# Shaping a nanobody against a nucleotidyl transferase domain

The target was a bacterial polymerase nucleotidyl transferase domain-containing protein.

Target sequence: MKDKNEIITFLKAHKEEMQKKYGLRKIGVFGSYVRGDAKKDSDIDIAVEMNEEHIFRNFFALEQYLRENLKTNVDLGIESSIKPYVKKHILEEIIYV

Starting nanobody, numbered sequentially along the chain: QLQLVESGGGLVQPGGSLRLSCAASGFTFKEYYLAWVRQPHGKGLEYIATIKPYEGPTYYSDSVKGRFTISRDNAKNTLYLQMNSLKPEDTAMYYCARLPGVGSFNTKYKGQGTQVTVSS

Here is the predicted structure of the unmutated complex.
Amino acid sequence: MKDKNEIITFLKAHKEEMQKKYGLRKIGVFGSYVRGDAKKDSDIDIAVEMNEEHIFRNFFALEQYLRENLKTNVDLGIESSIKPYVKKHILEEIIYV
Amino acid sequence: QLQLVESGGGLVQPGGSLRLSCAASGFTFKEYYLAWVRQPHGKGLEYIATIKPYEGPTYYSDSVKGRFTISRDNAKNTLYLQMNSLKPEDTAMYYCARLPGVGSFNTKYKGQGTQVTVSS
Repeated sequence: MKDKNEIITFLKAHKEEMQKKYGLRKIGVFGSYVRGDAKKDSDIDIAVEMNEEHIFRNFFALEQYLRENLKTNVDLGIESSIKPYVKKHILEEIIYV
Repeated sequence: QLQLVESGGGLVQPGGSLRLSCAASGFTFKEYYLAWVRQPHGKGLEYIATIKPYEGPTYYSDSVKGRFTISRDNAKNTLYLQMNSLKPEDTAMYYCARLPGVGSFNTKYKGQGTQVTVSS
């Protein structure tokens, strides 16, 4: 479960579950897995927006859920807390599910 | 580069008060969710209070609700926890924490902690 299409397929299939369990509002994939230059030890870069209710607990629970199901390290981050320079690069490549 | 430094812990009697501070640097403080987290000796982490970007608190655990107040001073890049009516079960290492933003790598999002000990 390490290519772009497998990741996107998983996220699409489980989006409703993540919304209900973790308060997910928005999820997208970017970085090396999207560009096609991921290495064996590359993290999957994922940006999310989440409901504010219990956001710390839900964020880290979601991160653990993604790592367990994708069998690869996940670099999860709140999209609205993106530095402007990083934001421009991410907007060019991100795939929302 | 990112730093979170907790202070204000100490030894206090039951019923007493303490105010914890968390000095933050290396990120745009006002744009991040922040929390106070505690860890009693030999136990897991407990998220006890959360505050949202720019504005006020969004969460208190049942164990501290009504006794503790989280606040932030965005001009000073400082997070606070006012702890009143302290109980022995509040004894723990206290950490401030930040939710990760996109592009954060290899970073611990809590400081080294400050010890709070409540005993007679």

All structures and binding effects described here were predicted by computation, not measured.

## Step 1: Y33M

Replacing the nanobody's Y33 with methionine was predicted to weaken binding sharply, so the starting design stayed. The tyrosine had hydrogen-bonded to target E52 and packed against E52, I55 and F56. The variant could not be placed reliably on the target. Methionine is hydrophobic, but it has neither a flat ring nor a hydroxyl, and either loss may have mattered.

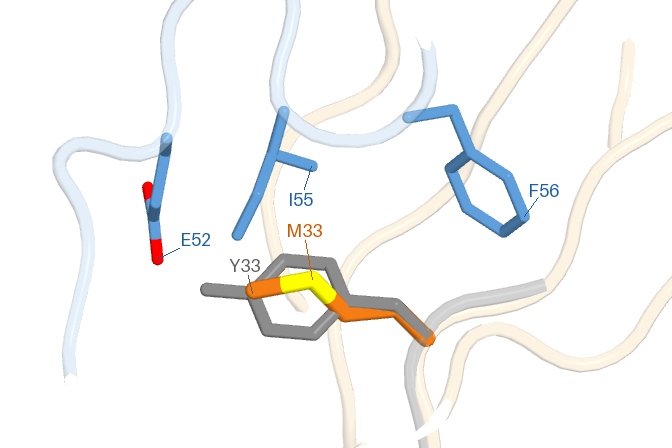
Y33M laid onto the earlier design's pose, with the old side chain in gray, the new one in orange, and target E52, I55 and F56 in blue. The close-ups each come from a single predicted structure, whose polar contacts are dashed; the discussion ignores those that don't recur across predictions.

## Step 2: L99Y

The L99Y variant was expected to be a weaker binder and was set aside. L99, in the nanobody's third binding loop (CDR3), had rested on a hydrophobic patch formed by target I55, F56, F59, F60 and I78. With tyrosine, the binding geometry became uncertain. A longer, rigid side chain with a polar tip probably suited that patch less well.

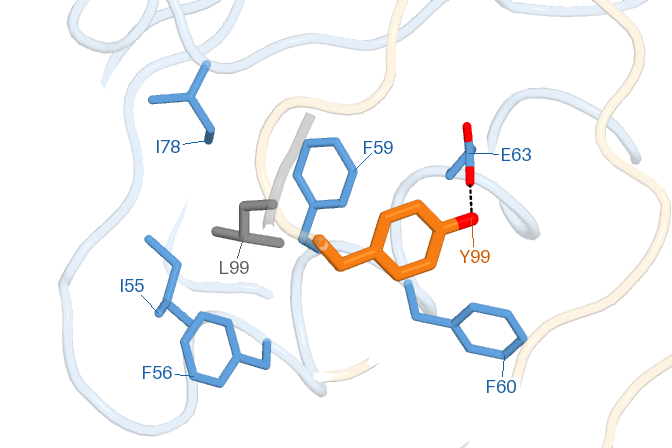
L99Y with target I55, F56, F59, F60, E63 and I78.

## Step 3: L99Q

Glutamine at the same position was also predicted to weaken binding, and leucine stayed. No dependable model of the complex emerged. Glutamine is close to leucine in size, but burying its amide among the target's isoleucines and phenylalanines would likely cost hydrogen bonds to water with little in return.

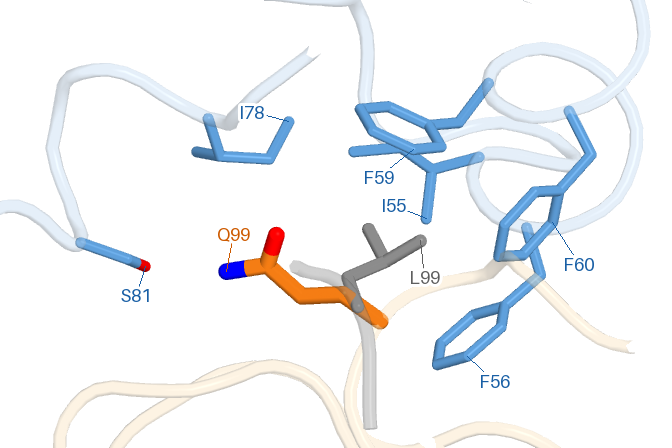
L99Q laid onto the earlier pose, with target I55, F56, F59, F60, I78 and S81.

## Step 4: Y33R

Y33R gave a weaker predicted binder than the starting design and was dropped. In principle, arginine could replace the tyrosine's hydrogen bond to target E52 with a salt bridge, but the modelled complex was too uncertain to support that. As with methionine, a flexible chain may have been a poor replacement for a ring lying against target I55 and F56.

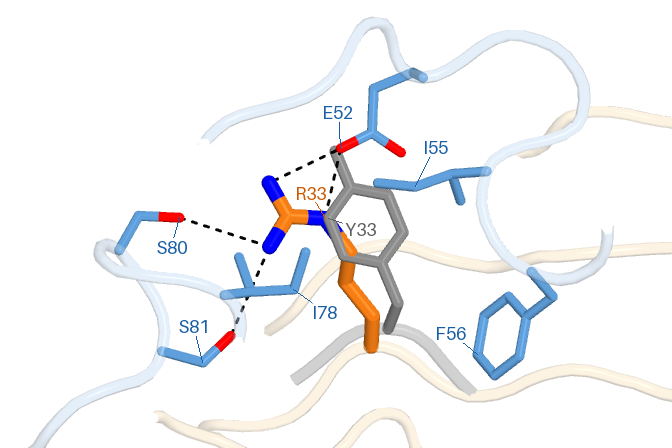
Y33R with target E52, I55, F56, I78, S80 and S81.

## Step 5: S104D

The CDR3 substitution S104D was predicted to strengthen binding, and the variant became the best design so far. Serine had only grazed target D75, and aspartate made no lasting contact with the target. The contacts did not explain the gain, although an effect on the loop's shape was one possibility.

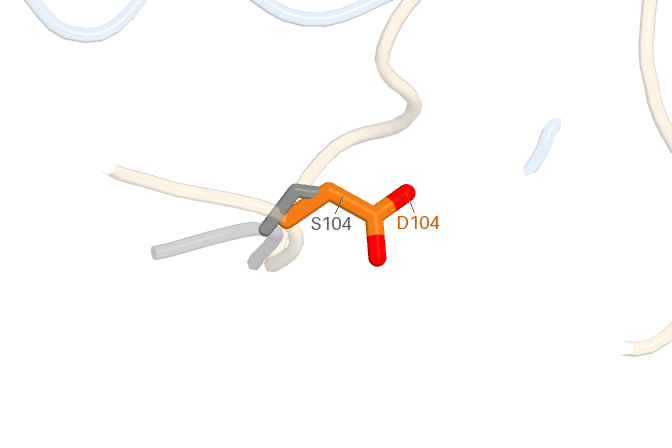
S104D, with no target residue near enough to be drawn.

## Step 6: P100W

Adding P100W to the S104D design was predicted to weaken binding greatly, so proline was retained. It had packed against target F59 and F60, while its backbone hydrogen-bonded to that of target I78. The tryptophan variant had no convincing placement. It added considerable bulk and removed proline's restraint on the backbone, and either could have disturbed the loop.

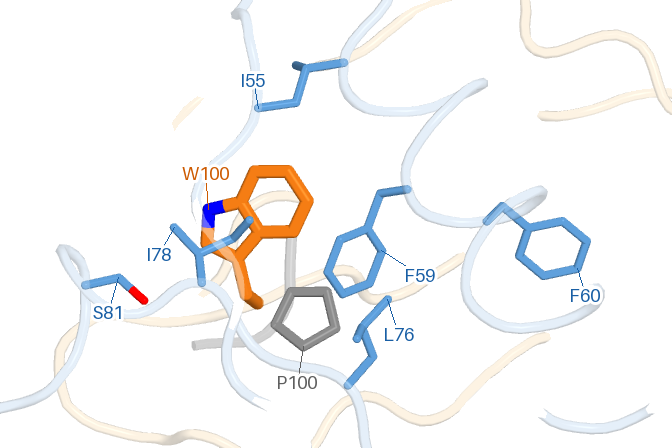
P100W with target I55, F59, F60, L76, I78 and S81.

## Step 7: G101L

With G101L, the nanobody was expected to be a stronger binder, and this substitution was carried forward alongside S104D. Glycine had merely brushed target G77, I78 and S81, whereas leucine packed against I78 and S81. Elsewhere, nanobody E31 lost its backbone hydrogen bond to target S81, and nanobody P100 lost contact with target F60. The added nonpolar surface apparently outweighed those losses.

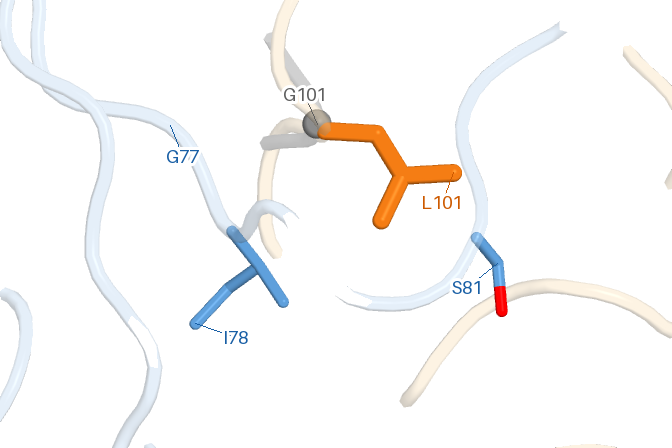
G101L with target G77, I78 and S81.

## Step 8: F105H

F105H, also in CDR3, strengthened predicted binding and joined the best design so far. Phenylalanine had made no consistent contact with the target, and histidine only just reached target D75. A smaller, polar ring may have been more comfortable near that acidic side chain, but so faint a contact offered little explanation.

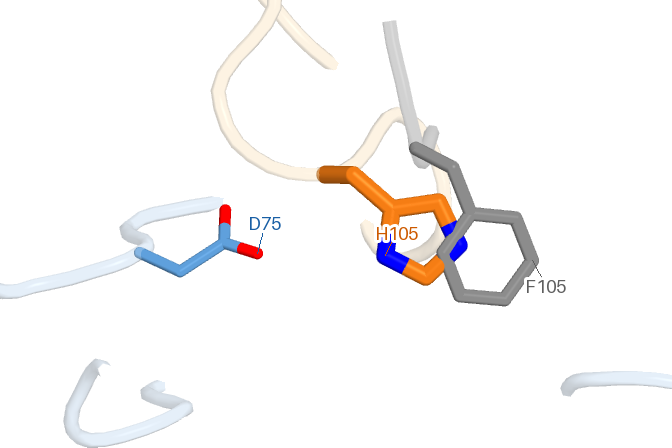
F105H with target D75.

## Step 9: P100A

The P100A variant was expected to be a much weaker binder and was not kept. Alanine preserved the backbone hydrogen bond with target I78 but lost proline's packing against target F59. New contacts, from nanobody Y47 to target F60 and from nanobody V102 to target I78, did not compensate. Since both a larger and a smaller residue fared poorly, proline's particular shape and rigidity probably mattered.

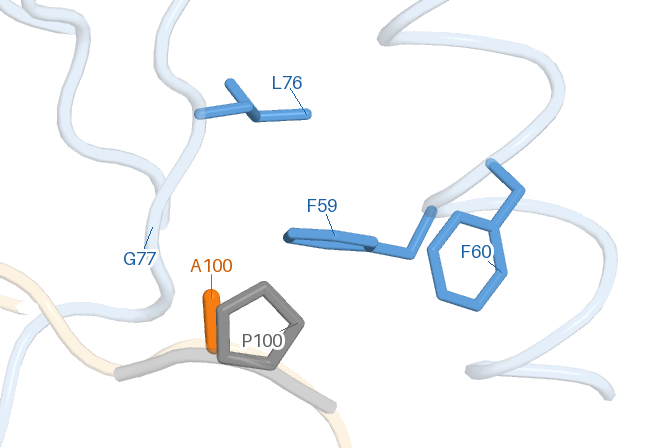
P100A with target F59, F60, L76 and G77.

## Step 10: T50I

Changing nanobody T50 to isoleucine was predicted to weaken binding severely, and threonine stayed. It had sat against target F56, while the variant could not be positioned with confidence. Isoleucine might seem a natural partner for phenylalanine, but it is larger than threonine and lacks the hydroxyl. Crowding or the loss of that polar group could have been responsible.

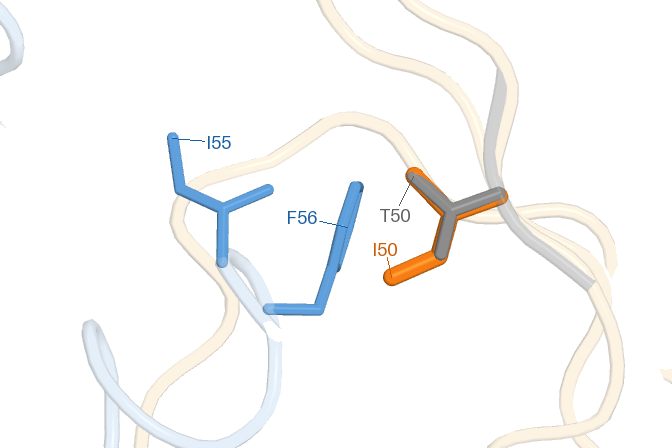
T50I laid onto the earlier pose, with target I55 and F56.

## Step 11: N106D

N106D left predicted binding essentially unchanged and was not adopted. The nanobody's asparagine had hydrogen-bonded to the backbone of target V74, packed against target D75, and bonded to D75 through its own backbone. Aspartate held none of these contacts.

Nanobody L101 and V102 also lost touch with target S81 and I82, respectively, while nanobody K52 gained packing against target E52. The neutral outcome suggested that the lost contacts contributed little or were offset.

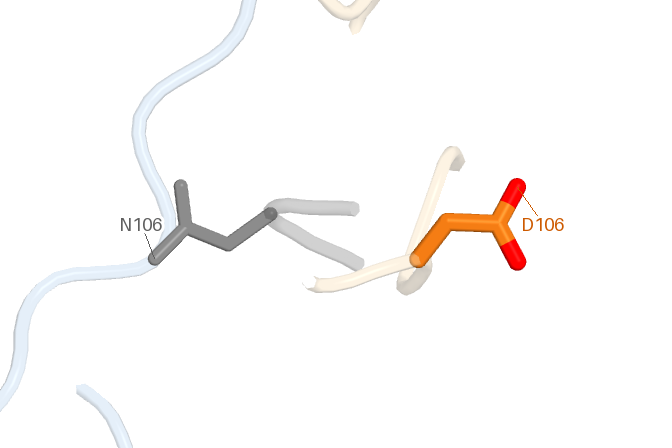
N106D with the old binder laid onto the new pose and no target residue close enough to draw.

## Step 12: L99V

L99V was predicted to weaken binding substantially, leaving the best design so far unchanged. Valine still reached target F56, F59 and I78, but it lost leucine's contacts with I55 and F60. It is one carbon shorter and branches closer to the backbone, so this patch appeared to need reach as well as hydrophobicity.

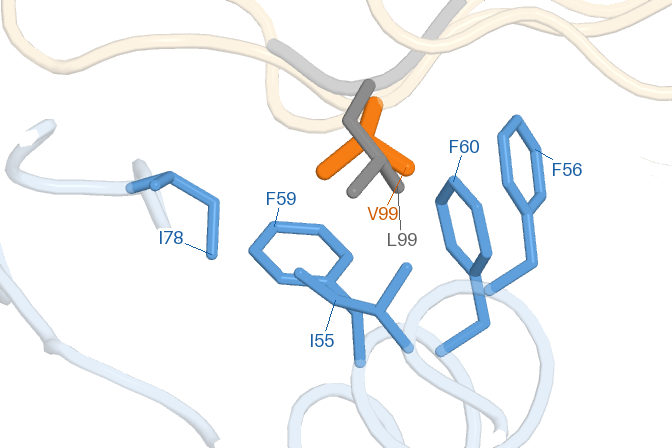
L99V with target I55, F56, F59, F60 and I78.

## Step 13: V102L

A large loss of binding was predicted for V102L, and valine was kept. It had nestled among target F30, A47, G77, E79, I82 and I90, with a backbone-to-backbone hydrogen bond to target I78. Leucine retained most of that packing but lost I82 and the hydrogen bond, and the nanobody's neighbouring L101 came away from target I78. The longer side chain may have propped the loop away from the target's strand.

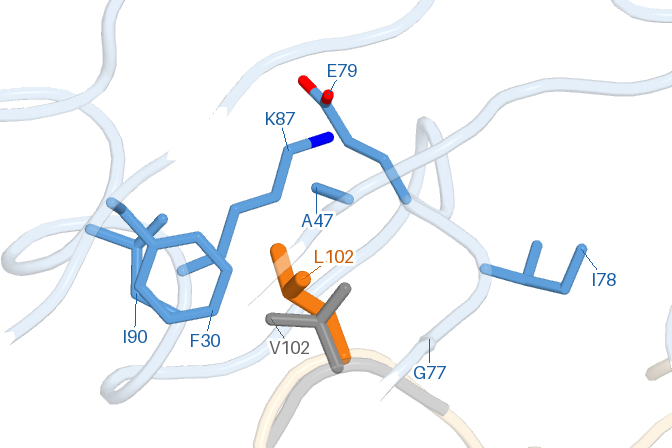
V102L with target F30, A47, G77, I78, E79, K87 and I90.

## Step 14: K52A

Trimming nanobody K52 to alanine was predicted to strengthen binding, and K52A joined S104D, G101L and F105H. Lysine had formed a salt bridge with target E52, which alanine scarcely reached. Nanobody Y59, however, left target H54, hydrogen-bonded to target E52 and packed against E52 and E53. Exposed salt bridges often contribute little because water competes for both charges, and removing this one may have made room for a better arrangement of the tyrosine.

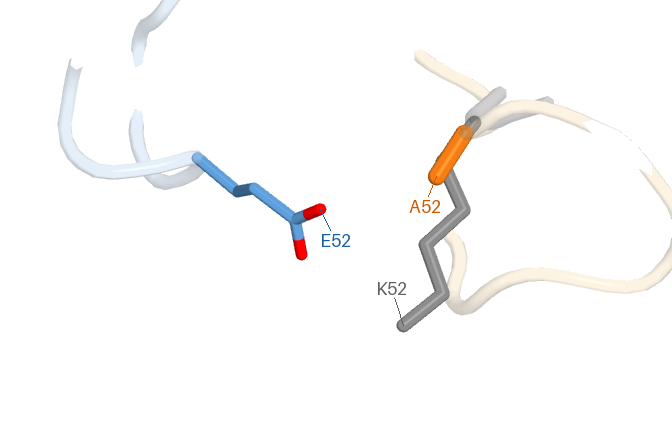
K52A with target E52.

## Step 15: A52H

The A52H variant was expected to be a far weaker binder, so alanine remained. Histidine hydrogen-bonded to target E52 and packed against it, where alanine had made only glancing contact, but nanobody Y59 lost its packing against target E53. Taken with the lysine result, this suggested that leaving space at nanobody position 52 was worth more than a direct bond.

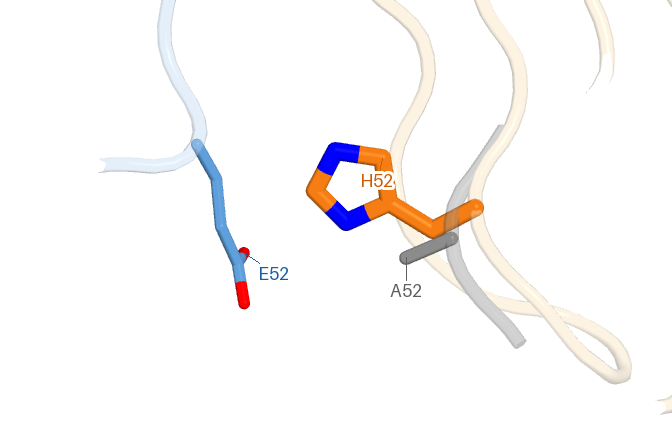
A52H with target E52.

## Step 16: L99N

L99N was predicted to weaken binding drastically and was discarded. Leucine had spanned the hydrophobic patch from target I55 and F56 to F59, F60 and I78, whereas asparagine gave no trustworthy arrangement of the complex. It plausibly combined the drawbacks of earlier replacements, being polar like glutamine and compact like valine.

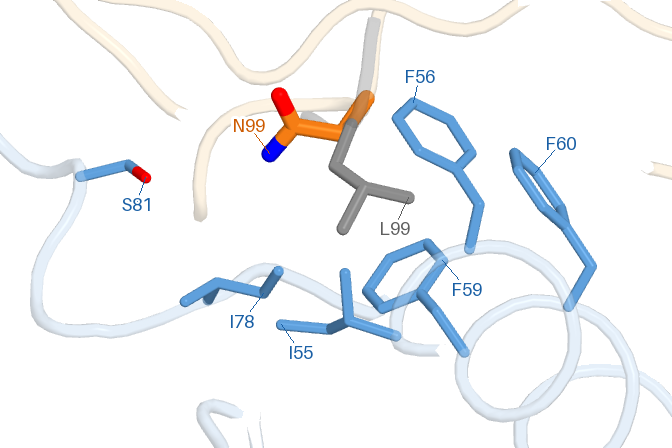
L99N with target I55, F56, F59, F60, I78 and S81.

## Step 17: A35I

Swapping nanobody A35 for isoleucine produced a weaker predicted binder, and alanine stayed. Both side chains packed against target F56, and the variant added a contact between nanobody E31 and target K83. The contacts alone did not account for the decline, though extra bulk beside F56 may have been hard to accommodate, as with T50I.

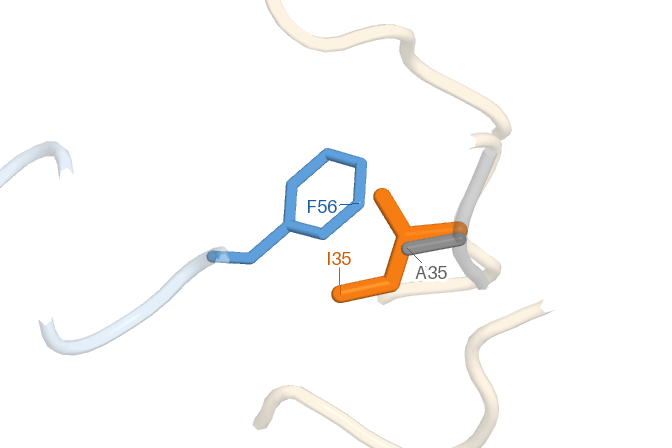
A35I with target F56.

## The final design

The best design overall carried S104D, G101L, F105H and K52A. It was expected to be a much stronger binder than the starting nanobody, with moderate confidence in its modelled interface.

Final sequence: QLQLVESGGGLVQPGGSLRLSCAASGFTFKEYYLAWVRQPHGKGLEYIATIAPYEGPTYYSDSVKGRFTISRDNAKNTLYLQMNSLKPEDTAMYYCARLPLVGDHNTKYKGQGTQVTVSS

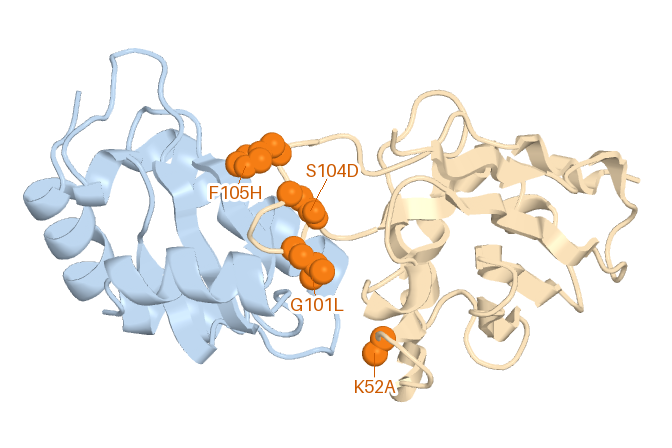
The final complex, with the target in pale blue, the nanobody in pale orange, and the side chains changed by K52A, G101L, S104D and F105H as orange spheres.

## What this target wants from a binder

The predictions favored a closely fitted hydrophobic stretch at nanobody positions 99 to 102. Leucine at 99 covered the target's helical I55, F56, F59 and F60 along with strand residue I78. Proline at 100 and valine at 102 formed backbone hydrogen bonds with target I78, and the valine also packed among target F30, A47, I82 and I90. Leucine at 101 added packing against target I78 and S81.

Around target F56, the predictions favored tyrosine at nanobody position 33 and small side chains at 35 and 50. Target E52 was best served by hydrogen bonds from nanobody Y33 and Y59, with alanine at nanobody position 52. Aspartate at 104 and histidine at 105 were also preferred in the binder, for reasons the contacts left unclear.

The changes to avoid in the nanobody, by these predictions, were polar, shorter or bulkier residues at 99, loss of the ring at 33 or the proline at 100, and added bulk at 35, 50, 52 or 102. Fit appeared to matter as much as chemistry, since exchanging leucine and valine at either 99 or 102 came at a large predicted cost.